# Fitting a minibinder to a Ruegeria STAS/SEC14 protein

An aspartate stands out at this site, carrying its charge on a helix face otherwise rich in hydrophobic side chains. It belongs to the target, a STAS/SEC14 domain-containing protein from an unclassified Ruegeria.

The target sequence, possibly a single domain: MYKVLDQSEGNVLGLEISGKIDITQERELIAKAEAILKDHDKIRLLVVVDKGLSATFEAAKTDMAWVIKNVKKLGKLAIVADNAFLGHLVEIDAKFASMLDIGEKHFTTDEVDEAWAWIKA

The starting design, a three-helix binder of 66 residues: LGKFFIYVVAIANNLDEDEVLDLYKEMEDEIEELIEELKDSDDDEIKEKLIEVYDDFFDKLEELAN

Backbone model:
């Protein structure tokens, strides 16, 4: 399940994600992103990760396919999480992100205010 | 977002983090070779090939979960 954060505005979509994300929820998230892209050249995403997350492999594949198809419409991605493994995954991506001109940054839950400032800058 | 879902499926299926990172690094090497091979190709062709690479990666993760 997910919640749209109240700080979302304009081309910035903030999400808090908890529990299970299946293909139905993934399609809803894609539709929200596409609605923003009707009015903006690029979307910026801020994702807060809560404990106890899961997702289906179908949802994961669908998300990645959408990201690849829309890569030039992605401006910034902030991931707010207290997990070292997720931080390692973000760090490995440096070469790929530079080729795509996408800002991507990991923040801890103590840094949520910094994440909002960064995503809106 | 793709990295977020890699993390989520790995945790949900109790996958070993080092095995996931090794597979991810192998996929990144494959992607680097693909982009170099196709650097003069149409963007849609590159995107289709990248989707195939990521689909295969998630299939490998799913095999680890089973």
């Amino acid at each position: 399940m997910y919640k749209v954060l109240d700080q979302s505005e304009g081309n910035v979509l903030g999400l808090e994600i908890s529990g299970k994300i299946d293909i139905t929820q993934e399609r809803e998230l894609i539709a929200k992103a596409e609605a923003i892209l009707k009015d903006h050249d690029k979307i910026r995403l801020l994702v807060v990760v809560d404990k106890g997350l899961s997702a289906t492999f179908e949802a994961a594949k669908t998300d990645m396919a959408w990201v690849i198809k829309n890569v030039k419409k992605l401006g910034k991605l902030a991931i707010v999480a207290d997990n070292a493994f997720l931080g390692h995954l973000v760090e490995i991506d440096a070469k790929f992100a530079s080729m795509l001109d996408i800002g991507e940054k990991h923040f801890t839950t103590d840094e949520v205010d910094e994440a909002w400032a960064w995503i809106k800058a | 977002l793709g990295k977020f879902f890699i993390y989520v499926v790995a945790i949900a299926n109790n996958l070993d983090e080092d095995e996931v990172l090794d597979l991810y690094k192998e996929m990144e090497d494959e992607i680097e070779e693909l982009i170099e091979e196709l650097k003069d190709s149409d963007d849609d062709e590159i995107k289709e090939k990248l989707i195939e690479v990521y689909d295969d990666f998630f299939d490998k993760l799913e095999e680890l979960a089973n």

All structures and outcomes here are computed, with none confirmed by experiment. Each variant is made from and compared with the template, the best design so far. Substitutions are always in the binder, and the residues they contact, such as that aspartate, D93, are the target's.

## Around target D93 and D63

What follows from I to Y at position 31, where the isoleucine in helix 2 rests against target F96?

Predicted binding is improved, and this variant becomes the template. Tyrosine keeps the F96 contact and hydrogen-bonds to D93, so a ring with a polar tip seems to suit this mixed surface.

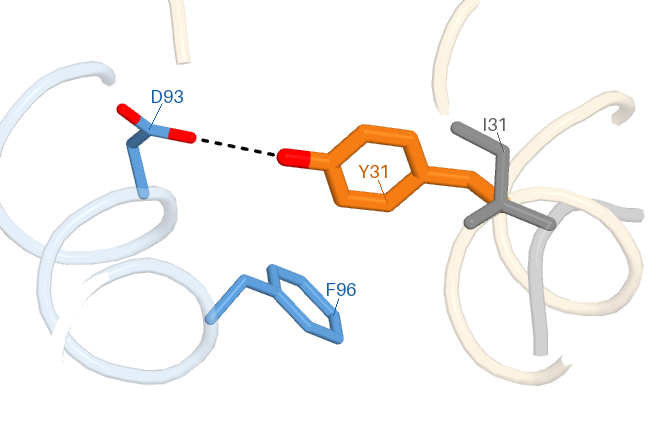
I to Y at position 31 beside D93 and F96, with the old side chain gray, the new one orange and target residues blue. Throughout, dashed lines are the polar contacts of just the one model drawn; a bond that most other predictions lack is treated as absent in the text.

Binder G2 only grazes target M64 and D93. What does G to D at position 2 do?

It ranks about the same, so the template stays. The aspartate contacts M64 and V67 and hydrogen-bonds to the M64 backbone, gains that repulsion from nearby D63 may cancel.

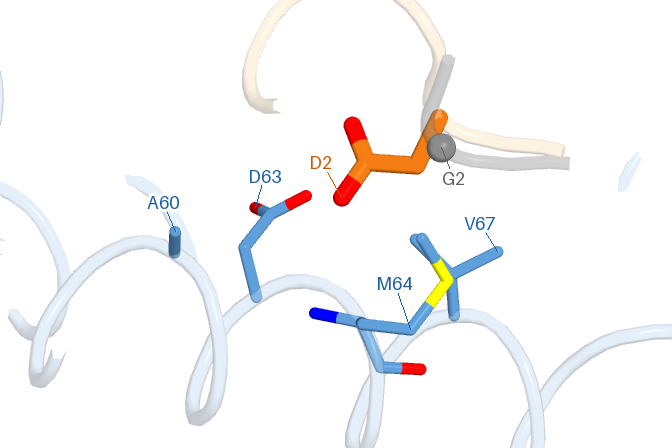
G to D at position 2, near target D63, M64 and V67.

In helix 2, binder E17 touches target F85, Y24 touches I92, and I35 touches M99 and L100. What about E to L at position 17, Y to S at position 24 and I to D at position 35 together?

The variant ranks lower. Leucine retains F85, but serine has no steady partner and aspartate hardly reaches L100. Lost hydrophobic contact is a plausible cause, though no single substitution can be blamed.

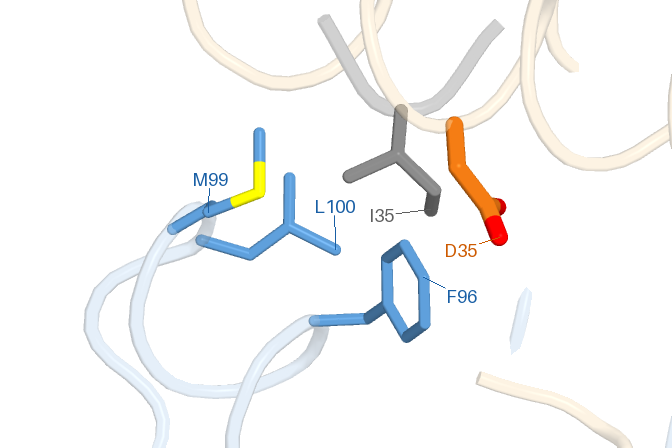
I to D at position 35, near target F96, M99 and L100.

How does F to W at position 5 fare, in helix 1 among target I21, A55, A60 and D63?

Predicted binding is essentially unchanged. Tryptophan keeps those neighbors and hydrogen-bonds to D63, perhaps offset by binder F4 losing target I17.

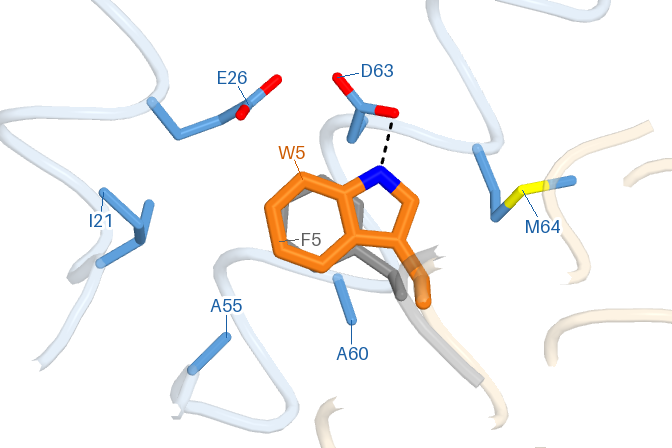
F to W at position 5, among target I21, A55, A60 and D63.

Binder Y24 leans on target I92. Does Y to M at position 24 matter?

The ranking holds level. Methionine touches L89 instead, apparently an even trade of hydrophobic contacts.

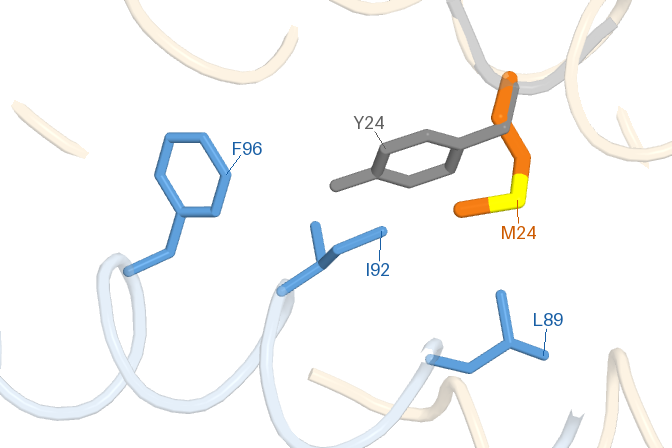
Y to M at position 24, near target L89 and I92.

What comes of Y to M at position 31, where tyrosine engages target D93 and F96?

This is a far poorer predicted binder. Methionine still meets F96, but the hydrogen bond to D93 disappears, as does one from the backbone of binder L1. The tyrosine may help seat the binder's N-terminus in a way an aliphatic chain does not.

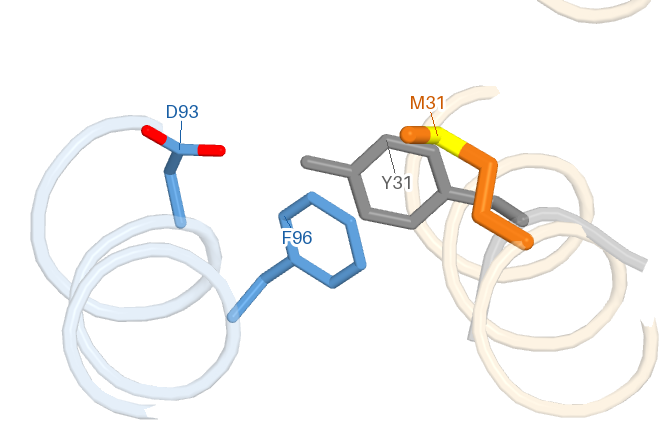
Y to M at position 31, beside target D93 and F96.

## The edges at target F57, K72 and M99

Binder G2 skims target M64 and D93, the L38 backbone hydrogen-bonds to K72, and L61 touches F57. What happens with G to L at position 2, L to E at position 38 and L to V at position 61?

Predicted binding is greatly reduced, and the binder shifts on the target. Leucine only brushes D63 and glutamate makes no lasting contact, while valine keeps F57. Bulk at position 2 could drive the shift, but the substitutions are not separated.

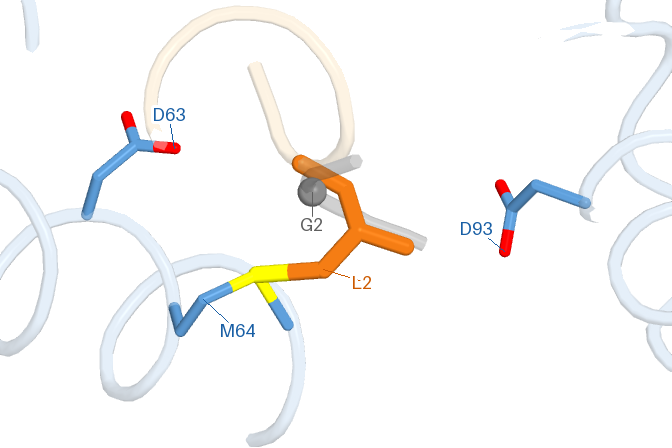
G to L at position 2, near target D63, M64 and D93.

Binder E36 lies against target M99. What is the effect of E to Y at position 36?

The variant ranks alongside the template. Tyrosine also meets M99, suggesting that this contact gains little from a ring.

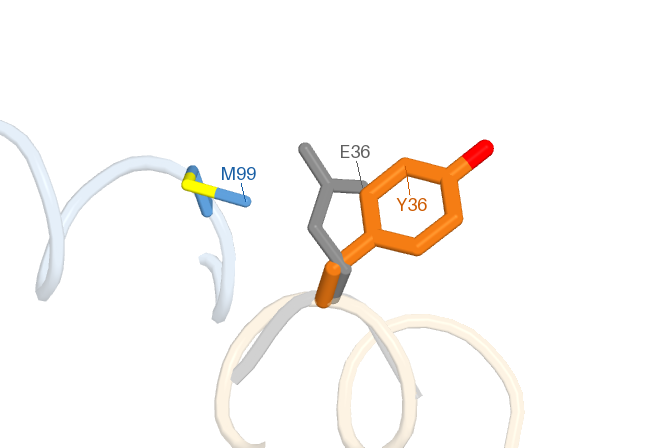
E to Y at position 36, beside target M99.

Binder V9 contacts target F57, E28 contacts F96, and Y54 contacts M64 and I68. How do V to M at position 9, E to P at position 28 and Y to Q at position 54 combine?

By the model, this variant is less likely to bind. Methionine adds A55 and T56 and glutamine keeps its partners, but proline nearly loses F96, and binder Y31 no longer bonds to D93. Proline may distort helix 2, although its share is unknown.

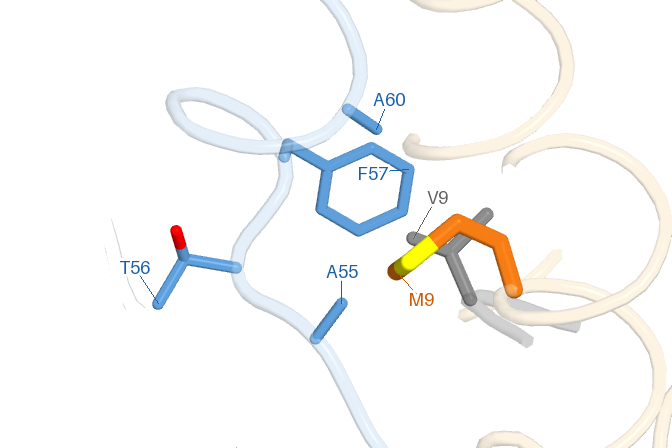
V to M at position 9, near target A55, T56 and F57.

## Along the target helices bearing L89 and I68

At the start of helix 1, binder K3 touches target L89 and forms a salt bridge with D93. What does K to A at position 3 bring?

It ranks higher and becomes the template. Alanine nestles against L89, V90 and D93, and the backbone at positions 2 and 3 now hydrogen-bonds to D93. A small side chain probably lets the helix's free amide groups approach the carboxylate, outweighing the loss of both the salt bridge and the hydrogen bond from binder Y31.

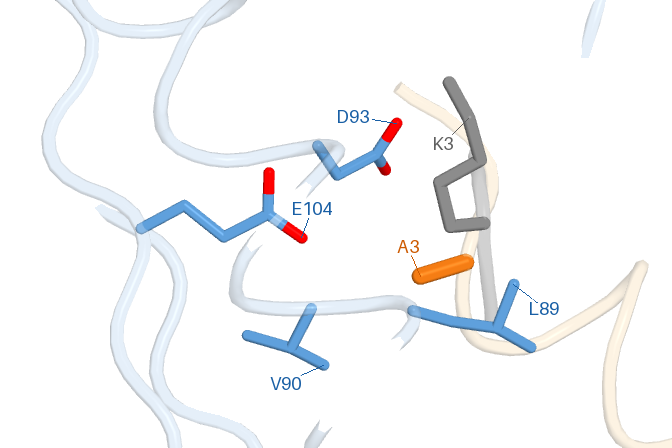
K to A at position 3, among target L89, V90, D93 and E104.

What about I to V at position 35, which faces target M99 and L100?

Predicted binding stays about the same. Valine reaches both residues, so a slightly shorter hydrophobic chain appears sufficient.

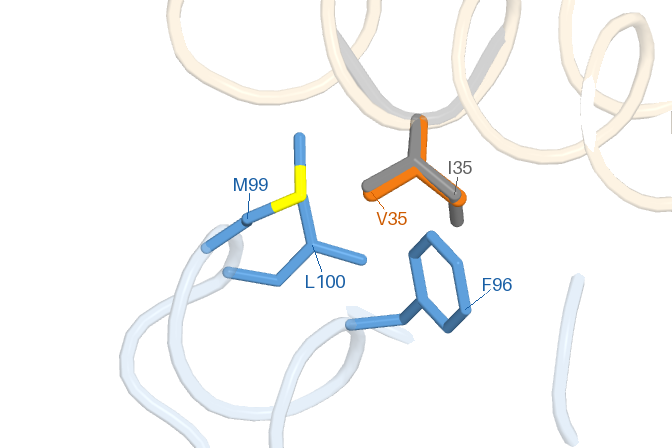
I to V at position 35, near target M99 and L100.

In helix 3, binder L50 sits against target I68. How does L to E at position 50 compare?

The result is a poorer predicted binder. Glutamate still touches I68, likely at the cost of putting charge against a nonpolar surface. Binder A3 also loses its bond to D93, and binder I35 leaves M99 and L100.

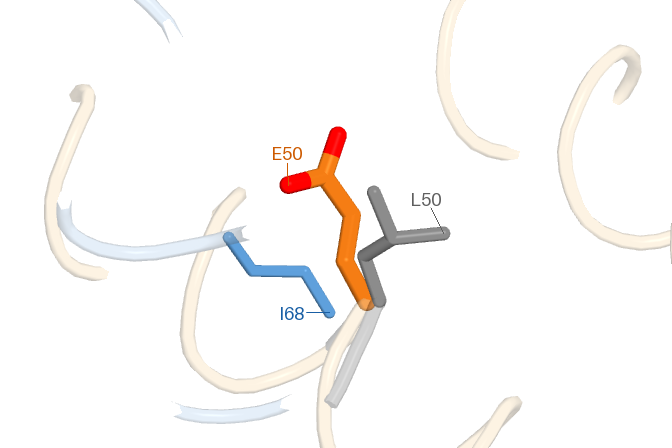
L to E at position 50, beside target I68.

Binder E17 meets target F85, I35 meets M99 and L100, and F58 lies among F57, A60, K61 and M64. What results from E to D at position 17, I to A at position 35 and F to R at position 58?

The variant ranks far lower. It cannot be placed reliably on the target, so contacts offer no explanation. Arginine near K61 and reduced bulk at position 35 are both suspects.

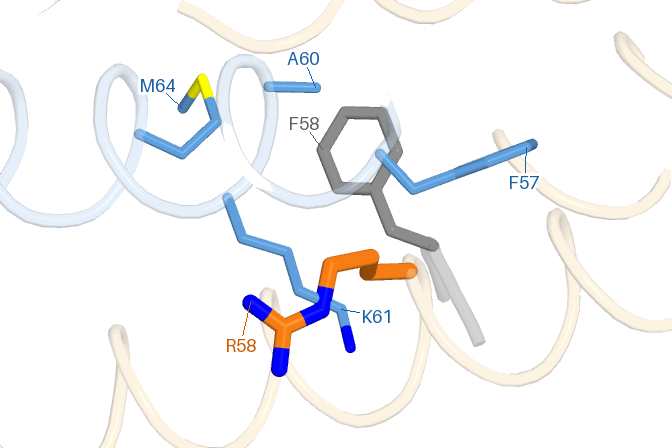
F to R at position 58, laid onto the template's pose near target F57, A60, K61 and M64.

## Target F85 and the pocket around binder helix 1

Does E to P at position 17, next to target F85, change anything?

Predicted binding is about the same. Proline keeps F85 and is probably tolerated because it sits near the beginning of helix 2.

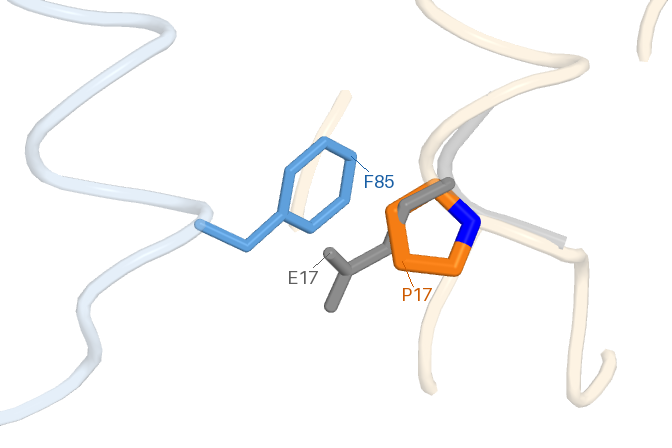
E to P at position 17, beside target F85.

Binder F4 reaches target I17, V47, V49 and L53. Where does F to L at position 4 rank?

It roughly matches the template. Leucine retains only I17, while binder F5 moves toward M64 and V67. The contacts do not clearly explain why so little is lost in rank.

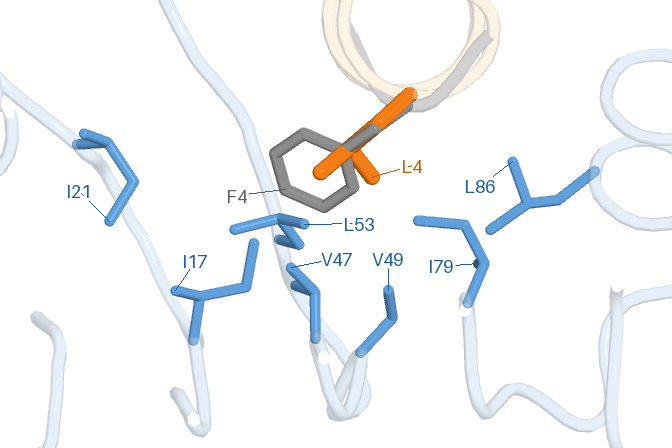
F to L at position 4, among target I17, V47, V49 and L53.

And F to P at position 5, where the ring touches target I21, A55, A59, A60 and D63?

The ranking hardly moves, although proline contacts only A60. Together with the tryptophan variant, this suggests that the predictions depend little on side-chain size here.

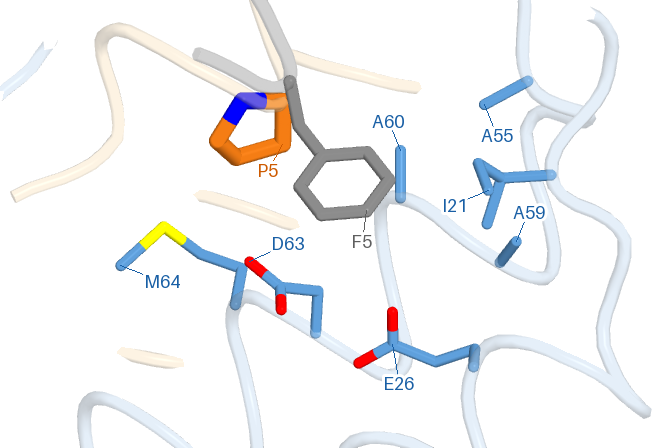
F to P at position 5, near target I21, A55, A60 and D63.

Binder V8 lies along target L53, S54 and A55, E28 touches F96, and K49 has no regular partner. What follows from V to A at position 8, E to A at position 28 and K to E at position 49?

This is a better predicted binder, and all three substitutions enter the template. Both alanines keep the earlier contacts, and glutamate stays off the target. Binder Y7, A10 and L21 gain contacts with target L53, F85 and L89, respectively. Smaller side chains may allow closer seating, but the credit belongs to the group.

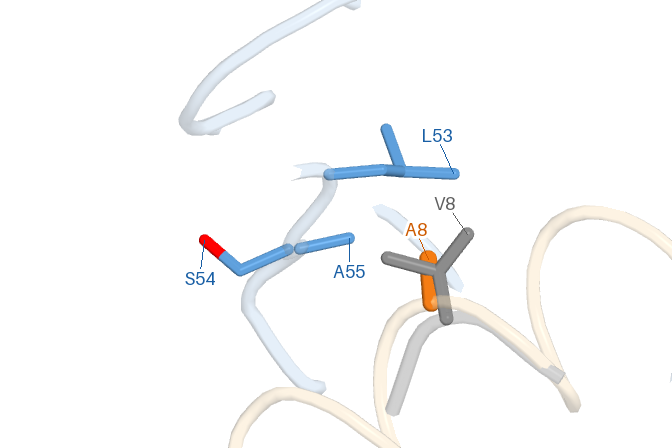
V to A at position 8, along target L53, S54 and A55.

Binder A3 touches target L89 and V90, with its backbone bonded to D93. What does A to H at position 3 do?

Predicted binding is sharply reduced. Histidine keeps L89 and V90 and hydrogen-bonds to D93 and E104, yet the backbone bonds from positions 2 and 3 to D93 vanish. Like lysine, it seems too large to permit that close approach.

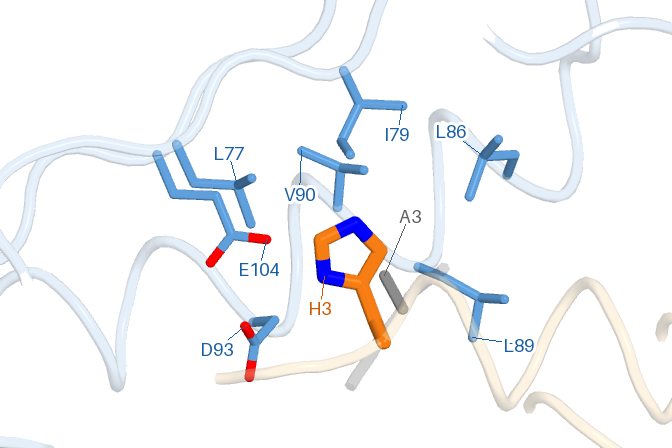
A to H at position 3, among target L89, V90, D93 and E104.

Binder Y7 contacts target L53, N83, F85 and L86, A12 contacts S54, and E62 contacts F57. How do Y to E at position 7, A to Y at position 12 and E to P at position 62 fare?

The variant is much less likely to bind, by the model. Glutamate keeps the same neighbors, tyrosine adds K20 and A55, and proline retains F57, but binder A3 loses its bond to D93. Charge in a hydrophobic patch or proline within helix 3 could be responsible; neither is tested alone.

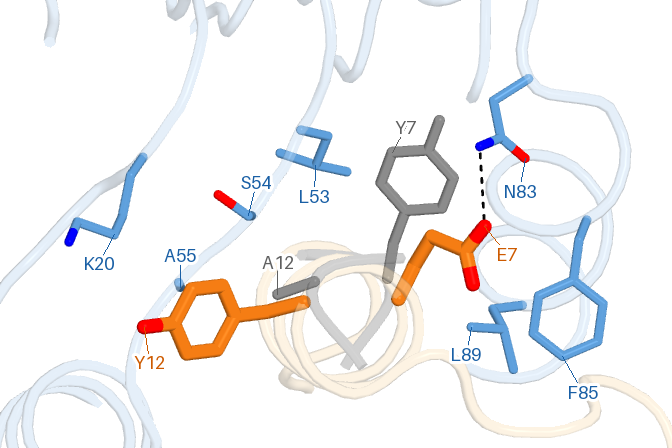
Y to E at position 7 and A to Y at position 12, near target K20, L53, S54, N83 and F85.

## The whole interface

The best design combines I to Y at position 31, K to A at position 3, V to A at position 8, E to A at position 28 and K to E at position 49. It ranks far higher than the start, and its interface is predicted with confidence.

Its sequence: LGAFFIYAVAIANNLDEDEVLDLYKEMADEYEELIEELKDSDDDEIKEELIEVYDDFFDKLEELAN

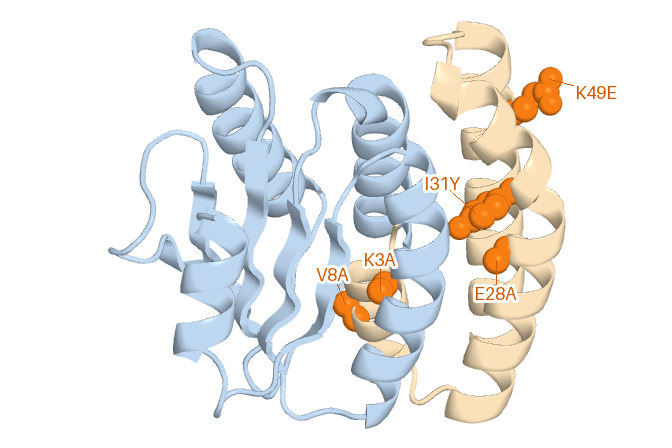
The final complex, with the target pale blue, the binder pale orange and side chains that differ from the start as orange spheres.

The predictions favor a binder that offers its N-terminal backbone to target D93, with alanine at position 3 leaving room. They also favor tyrosine at position 31 against F96 and a hydrophobic residue at position 50 against I68. Isoleucine or valine serves at position 35. Alanines at positions 8 and 28 and aromatic rings at 7 and 58 look suitable, though that evidence comes from combined substitutions.

Binder positions 4, 5, 17, 24 and 36 tolerate the single substitutions tried, without predicted gain. The predictions disfavor bulk at position 3, added charge against hydrophobic patches and possibly proline beyond a helix's first turn. Extra side-chain hydrogen bonds appear to be a poor trade for the backbone's hold on D93.